Researcher: The target is a thioesterase domain-containing protein, possibly a single domain of it: MQIRTHLSIQRKWVGQALEVETDHFARASLVTTDAMVVDERGLVHGGFSFGLADYAAMLAVNHPNVVLTSVRVNFVHPVKVGDILLALARVVEKKENKRKVQVEIRVADHAVLEGEFYCVILEKHVFDIVGSSEN

The starting binder is a nanobody: QVQLVESGGGLVQPGGSLRLSCAASGFTFNGKSFYWVRQPPGKGLEWVSGIYGLQDLPIYADSVEGRFTIIRDNDKKMVYLQMTSLKTEDTAVYYCAKGEFFFSSLELDYEGQGTQVTVSS

Computed backbone of the complex, before any changes:
């Protein structure tokens, strides 16, 4: 497993890579903690589910210059502190430098997030591209 | 050729224990994810447990959490499912599987013939 993207990301907040096959699929997991809750009842902020999903999607492409351009997601079940989120991301479409990545996050045997992540593999770092933008 | 061979099933009474074994051959074993799925009588496949990645992260279906333990032995290229506190609802053919599939639709990759577990008084 050779990770070539997101090398400086904090695994504590976005999850840990479990399996990576470049330009094909990835698995990642995130253990939810008290630092992620929105209230005293232990509801986890949806941003952490999203962060894991995006990380898994970028790992599935696994290119140093991959950037996210757009996303469609549904949050289909609440997440409670202590839940272990398990993400699967699979590249389902490739057109030139563009990728569509399908992502599902589960807790045990039920889904909590489903989505499609659209990204592009740039020729160089996005900060080196004058006039580059994601629409 | 890829092979997964299940064994260890049998007839047990409710509350009993069994240990299922899955012998793997024909592919690189280490770092792969493995699953136990089961097919209860007259029903489709349902996911039971998986062990994921180099970290051996175990995940369980809610119905078996606390009763079943998934174990990987990289040296012997074996995956085990230690089952305890068995219930009649656990009666099924159990399959060892590997591969890449979405959790909402089980598409098994390289499954064996399965091993029957029957929990009955």
């Amino acid at each position: 497993m050779q990770i070539r993207t997101h090398l400086s990301i904090q695994r504590k907040w976005v999850g840990q890579a479990l399996e990576v096959e470049t330009d094909h699929f990835a698995r990642a997991s995130l253990v939810t903690t008290d630092a992620m809750v929105v209230d005293e009842r232990g509801l986890v902020h949806g941003g952490f589910s999203f962060g894991l999903a995006d990380y898994a999607a970028m790992l599935a492409v696994n290119h140093p210059n991959v950037v996210l351009t757009s996303v469609r997601v549904n949050f289909v079940h609440p997440v409670k502190v202590g839940d272990i989120l398990l993400a699967l991301a699979r590249v389902v479409e490739k057109k030139e430098n563009k990728r569509k990545v399908q992502v599902e996050i589960r807790v045990a045997d039920h889904a909590v997030l489903e989505g499609e992540f659209y990204c592009v593999i740039l020729e160089k770092h996005v900060f080196d591209i004058v006039g580059s933008s994601e629409n | 050729q890829v092979q997964l061979v299940e064994s260890g099933g049998g007839l047990v009474q409710p509350g009993g224990s069994l240990r299922l074994s899955c012998a793997a051959s024909g592919f690189t074993f280490n770092g792969k994810s493995f699953y136990w799925v089961r097919q209860p009588p007259g029903k489709g496949l349902e996911w039971v447990s998986g062990i994921y990645g180099l970290q051996d992260l175990p995940i369980y279906a809610d119905s078996v959490e606390g009763r079943f333990t998934i174990i990987r032995d990289n040296d012997k290229k074996m995956v085990y499912l230690q089952m305890t506190s068995l219930k009649t609802e656990d009666t099924a053919v159990y399959y060892c599987a590997k591969g890449e599939f979405f959790f909402s639709s089980l598409e098994l990759d390289y499954e064996g013939q399965g091993t029957q577990v029957t929990v009955s008084s």

Where do they meet?

Modeller: On the target's strands and its Ala108–Asp109 loop. The site mixes hydrophobic residues, including Leu18, Phe25, Leu86 and Leu88, with charged ones such as Glu19, Arg27, Glu104 and Arg106. Numbering runs sequentially along each chain, without an antibody scheme. Every structure here is computed, and every outcome comes from a predicted interface score rather than a measurement.

Researcher: With the starting nanobody as the template, what does p.Ser33Arg do in CDR1?

Modeller: That mutant is far inferior by the score. Ser33 hydrogen-bonds to the target's Glu19 through both backbone and side chain, whereas arginine yields no reliable docking. Its charge might suit Glu19, but it probably lacks room.

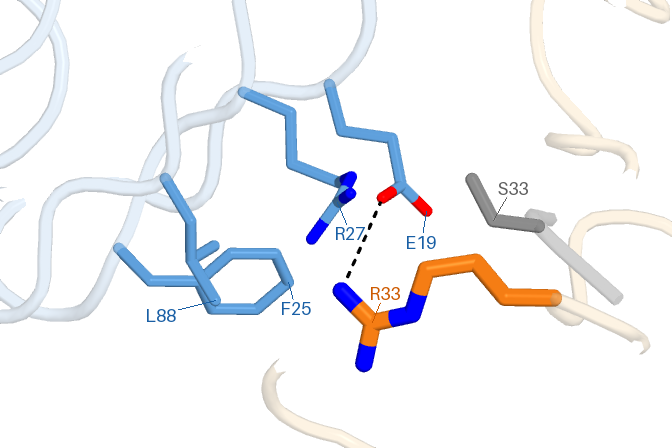
The p.Ser33Arg swap, old side chain gray and new orange, with target Glu19, Phe25, Arg27 and Leu88 in blue. The close-ups each come from a single predicted structure, whose polar contacts are dashed; only those that persist from model to model count as bonds in the text.

Researcher: And p.Glu100Ile, in CDR3?

Modeller: The score rates it superior, so it becomes the template. Glutamate hydrogen-bonds to target His24 and rests on Phe25, but lies near the similarly charged Glu21. Isoleucine lies against target His24, Phe25, Leu88 and Arg90. Less repulsion and more nonpolar contact probably outweigh losing the hydrogen bond and binder Gln55's contact with target Gln16.

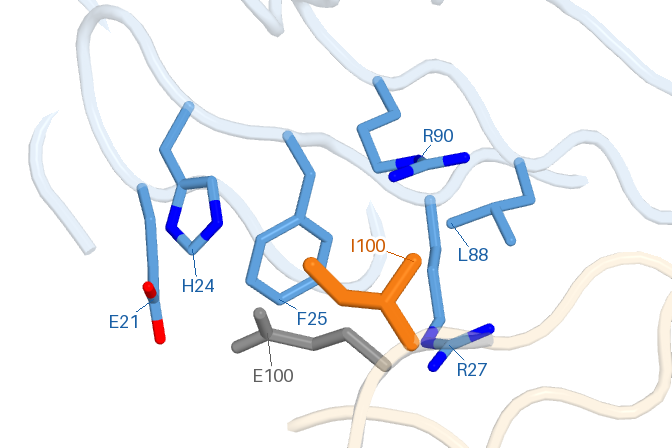
The p.Glu100Ile swap with target Glu21, His24, Phe25, Leu88 and Arg90.

Researcher: What about p.Tyr52Trp, in CDR2?

Modeller: Far inferior. Tyrosine lies against target Arg27 and Leu86 and hydrogen-bonds to Arg106. With tryptophan, the nanobody cannot be placed with confidence, perhaps because the ring is larger and lacks the hydroxyl.

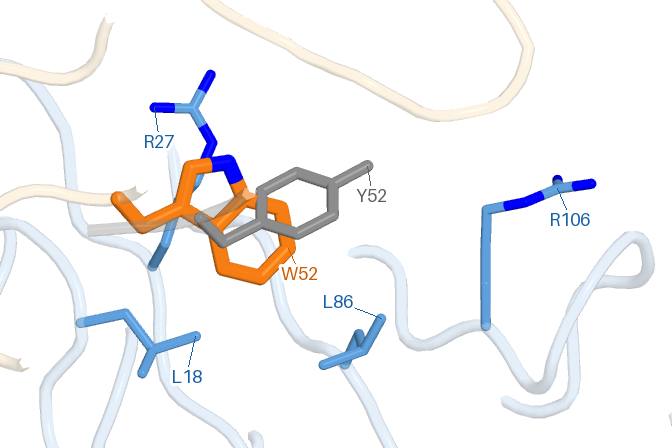
The p.Tyr52Trp swap among target Leu18, Arg27, Leu86 and Arg106.

Researcher: And next door, p.Gly53Tyr?

Modeller: Also far inferior by the score. Glycine only grazes target Leu18, yet the mutant has no dependable pose. The loop may need glycine's small size or backbone freedom.

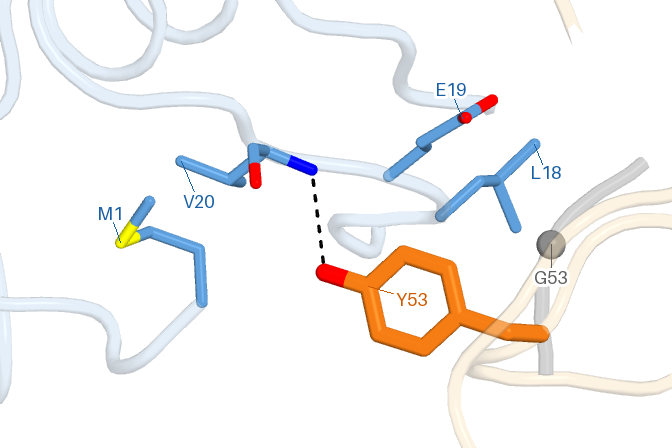
The p.Gly53Tyr swap near target Met1, Leu18, Glu19 and Val20.

Researcher: How does p.Phe103Ile fare in CDR3?

Modeller: It is superior and joins Ile100 in the template. Isoleucine keeps the backbone hydrogen bond to target Glu104 and the packing against Arg106 and Asp109, while giving up His110. Elsewhere, binder Ile59 meets target Leu86, binder Glu107 forms a salt bridge with target Arg90, and binder Ile100 leaves target His24. The smaller side chain may let the nanobody settle more comfortably.

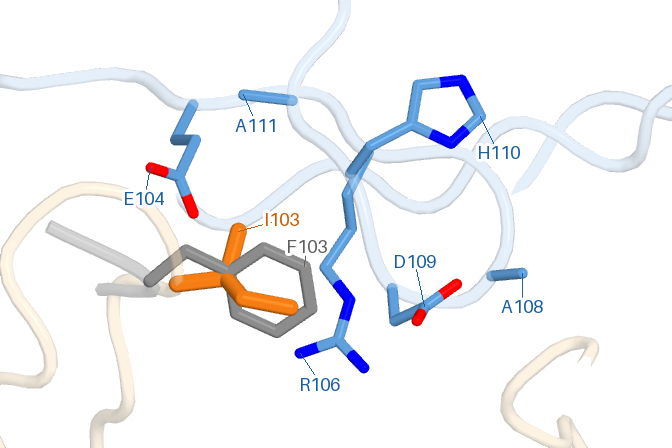
The p.Phe103Ile swap beside target Glu104, Arg106, Asp109 and His110.

Researcher: What does p.Leu54Gly do in CDR2?

Modeller: It scores about level, and the template keeps leucine. Either residue merely brushes target Leu18. Binder Asp62 gains a backbone hydrogen bond to target Asp109, and binder Ile103 gains packing against target Glu104, while those new Ile59 and Glu107 contacts disappear. The leucine side chain seems to contribute little.

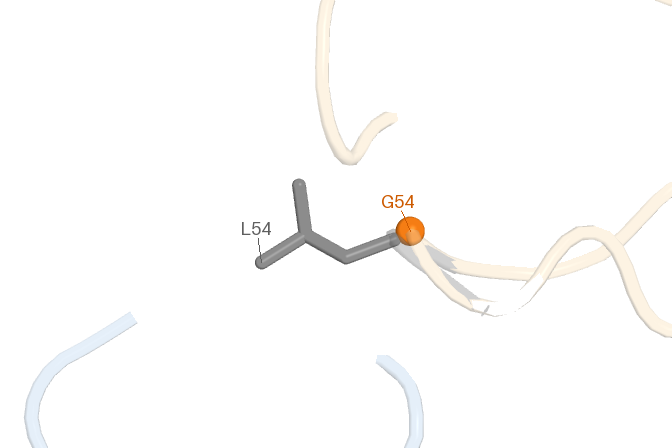
The p.Leu54Gly swap, with no target residue close enough to draw.

Researcher: And p.Ile103Val?

Modeller: By the score, inferior. Valine retains the backbone bond to target Glu104 and the contact with Arg106, but loses Asp109. One carbon smaller, it is probably too short to reach that loop.

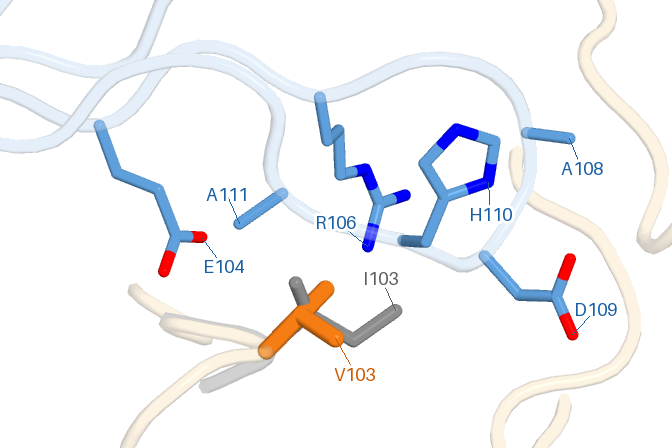
The p.Ile103Val swap beside target Glu104, Arg106 and Asp109.

Researcher: Further along CDR3, what about p.Leu106Pro?

Modeller: That mutant is superior and becomes the template. Neither residue touches the target consistently. Elsewhere, binder Asp62 gains its backbone bond to target Asp109 and binder Ile103 packs against target Glu104. Binder Ser33 loses a hydrogen bond to target Arg27, and binder Glu107 its bridge to target Arg90. Similar shifts accompany p.Leu54Gly without benefit, so contacts alone don't explain this. Proline may stiffen the loop in a useful shape.

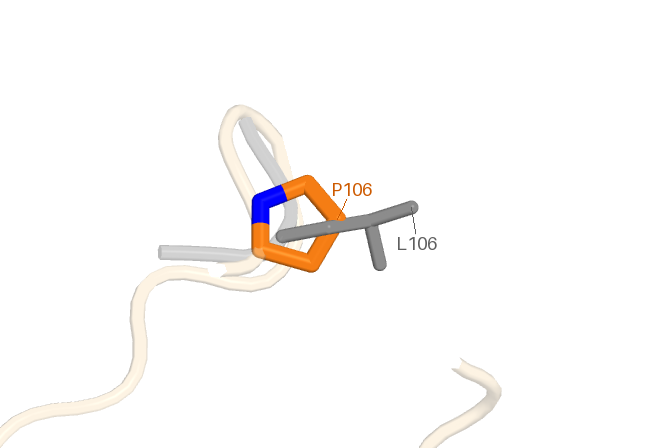
The p.Leu106Pro swap, with no target residue near enough to show.

Researcher: Back in CDR1, how does p.Ser33Asn compare?

Modeller: It is far inferior. Serine bonds to target Glu19 and nestles against Arg27, while asparagine leaves the docking uncertain. Since both asparagine and arginine can donate hydrogen bonds, the likely constraint is size.

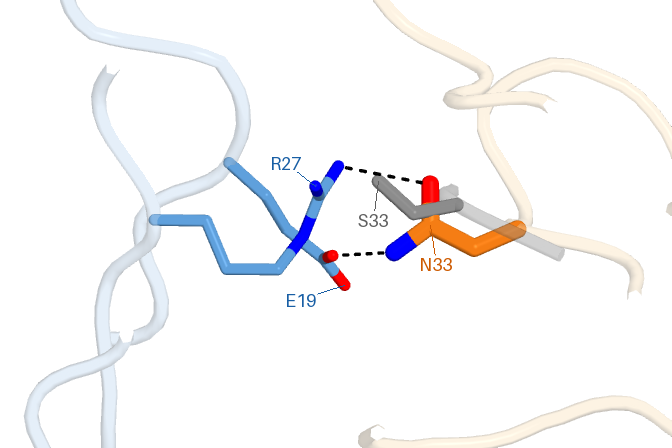
The p.Ser33Asn swap with target Glu19 and Arg27.

Researcher: And p.Leu57Gly, in CDR2?

Modeller: The score marks it far inferior. Leucine covers target Leu18, and with glycine no trustworthy pose emerges. That hydrophobic pairing appears important, though added loop flexibility could also hurt.

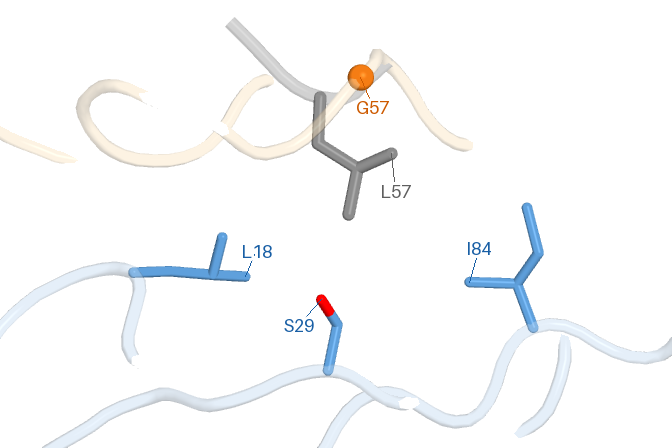
The p.Leu57Gly mutant laid onto the template's pose, with target Leu18, Ser29 and Ile84.

Researcher: What happens with p.Phe102Trp, in CDR3?

Modeller: The score is essentially unchanged, so phenylalanine stays. Both rings lie against target Leu88, Arg90, Gln102 and Glu104. Tryptophan adds target Val103, and binder Ile100 gains contact with target Leu88. This patch seems to accept a larger ring without rewarding it.

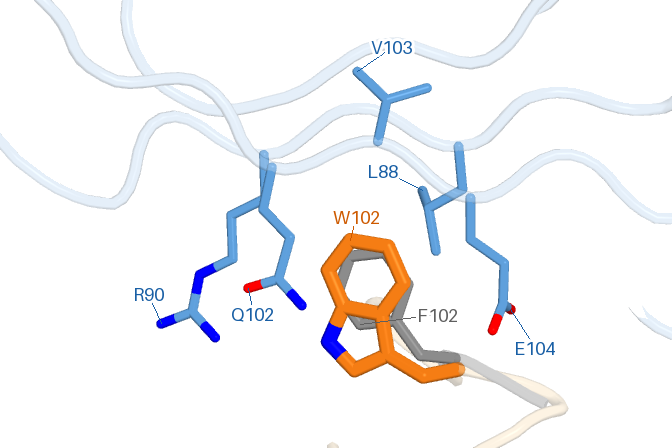
The p.Phe102Trp swap against target Leu88, Arg90, Gln102, Val103 and Glu104.

Researcher: And p.Gly31Arg, in CDR1?

Modeller: Far inferior to the template. Glycine skims target Leu18 and Glu19, and arginine only skims Met1 and Glu19. Binder Lys32 gains a salt bridge with target Glu21, but binder Leu57 comes off target Leu18. That loss may be the cost, consistent with p.Leu57Gly.

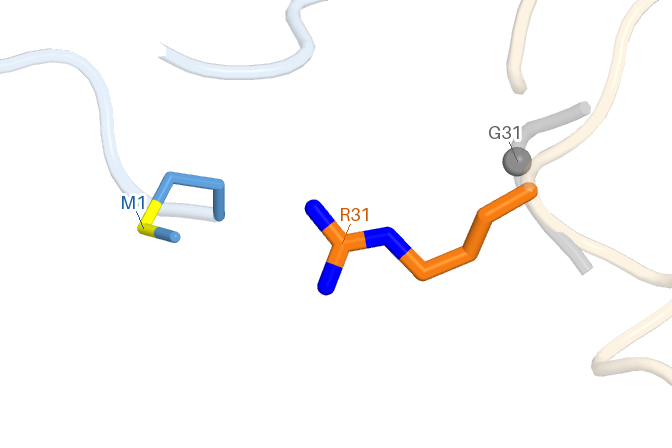
The p.Gly31Arg swap near target Met1.

Researcher: With Pro106 in place, what does p.Ile103Phe do?

Modeller: It comes out inferior. Phenylalanine keeps the backbone bond to target Glu104 and reaches His110, but stops packing against Glu104, and binder Asp62 loses its bond to target Asp109. Taken with valine, this suggests that isoleucine's intermediate size fits best.

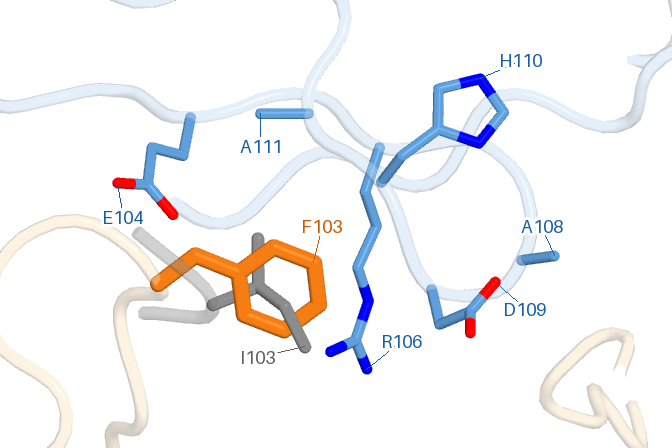
The p.Ile103Phe swap beside target Glu104, Arg106, Asp109, His110 and Ala111.

Researcher: How about p.Gly53Phe, in CDR2?

Modeller: By the score it is far inferior. Glycine's glancing contact with target Leu18 gives way to an unresolved docking. Tyrosine behaves alike, which points to ring bulk or the loss of glycine's flexibility rather than the hydroxyl.

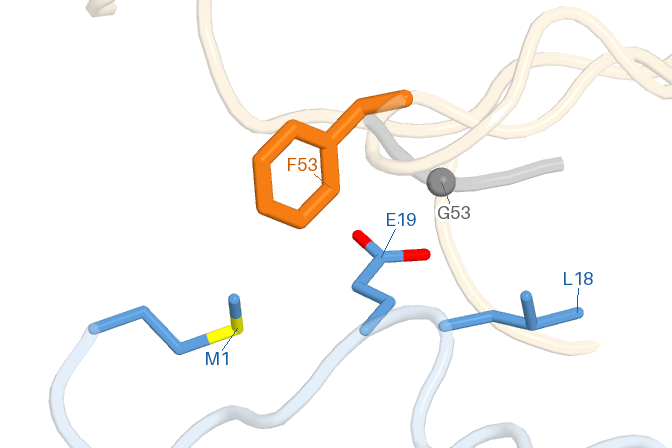
The p.Gly53Phe swap near target Met1, Leu18 and Glu19.

Researcher: And p.Lys32Tyr, in CDR1?

Modeller: Inferior, so lysine remains. Both residues make only faint contact with target Glu19 and Glu21, and in the mutant binder Ile103 loses its packing against target Glu104 and Ala111. A positive charge may suit the acidic surroundings of position 32 even without close contact.

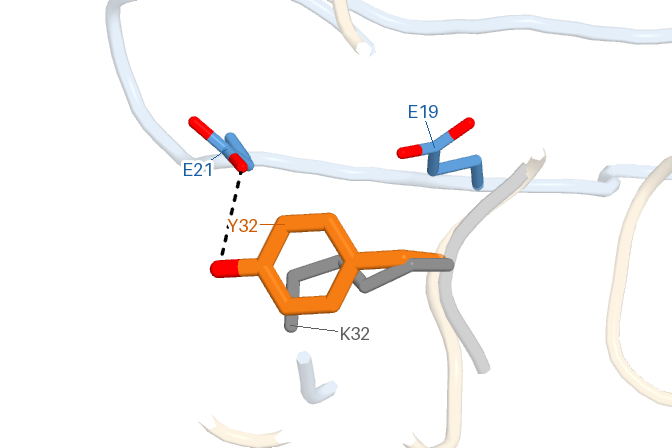
The p.Lys32Tyr swap near target Glu19 and Glu21.

Researcher: Which design ranks highest overall?

Modeller: The p.Glu100Ile/p.Phe103Ile/p.Leu106Pro mutant, which is far superior to the start by the score and has a confidently predicted interface: QVQLVESGGGLVQPGGSLRLSCAASGFTFNGKSFYWVRQPPGKGLEWVSGIYGLQDLPIYADSVEGRFTIIRDNDKKMVYLQMTSLKTEDTAVYYCAKGIFFISSPELDYEGQGTQVTVSS

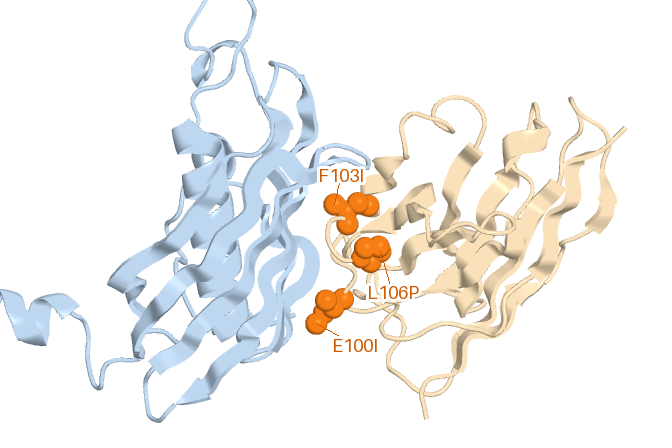
The final complex, target pale blue and binder pale orange, with side chains that differ from the start as orange spheres.

Researcher: So what does this target want from a binder?

Modeller: The predictions favor a hydrophobic CDR3: Ile100 against target Phe25 and Arg90, an aromatic at 102 over target Leu88, and Ile103 against target Arg106 and Asp109. Proline is preferred to leucine at 106, off the interface. Backbone hydrogen bonds tie binder Gly99 to target Arg27, and binder Ile103 and Ser104 to target Glu104.

In the other loops, they favor small, polar Ser33 for target Glu19, Tyr52 for target Arg27, Leu86 and Arg106, and hydrophobic Leu57 for target Leu18.

On the binder, they disfavor bulkier replacements at 31, 33, 52 and 53, tyrosine at 32, glycine at 57, glutamate at 100, and either valine or phenylalanine at 103.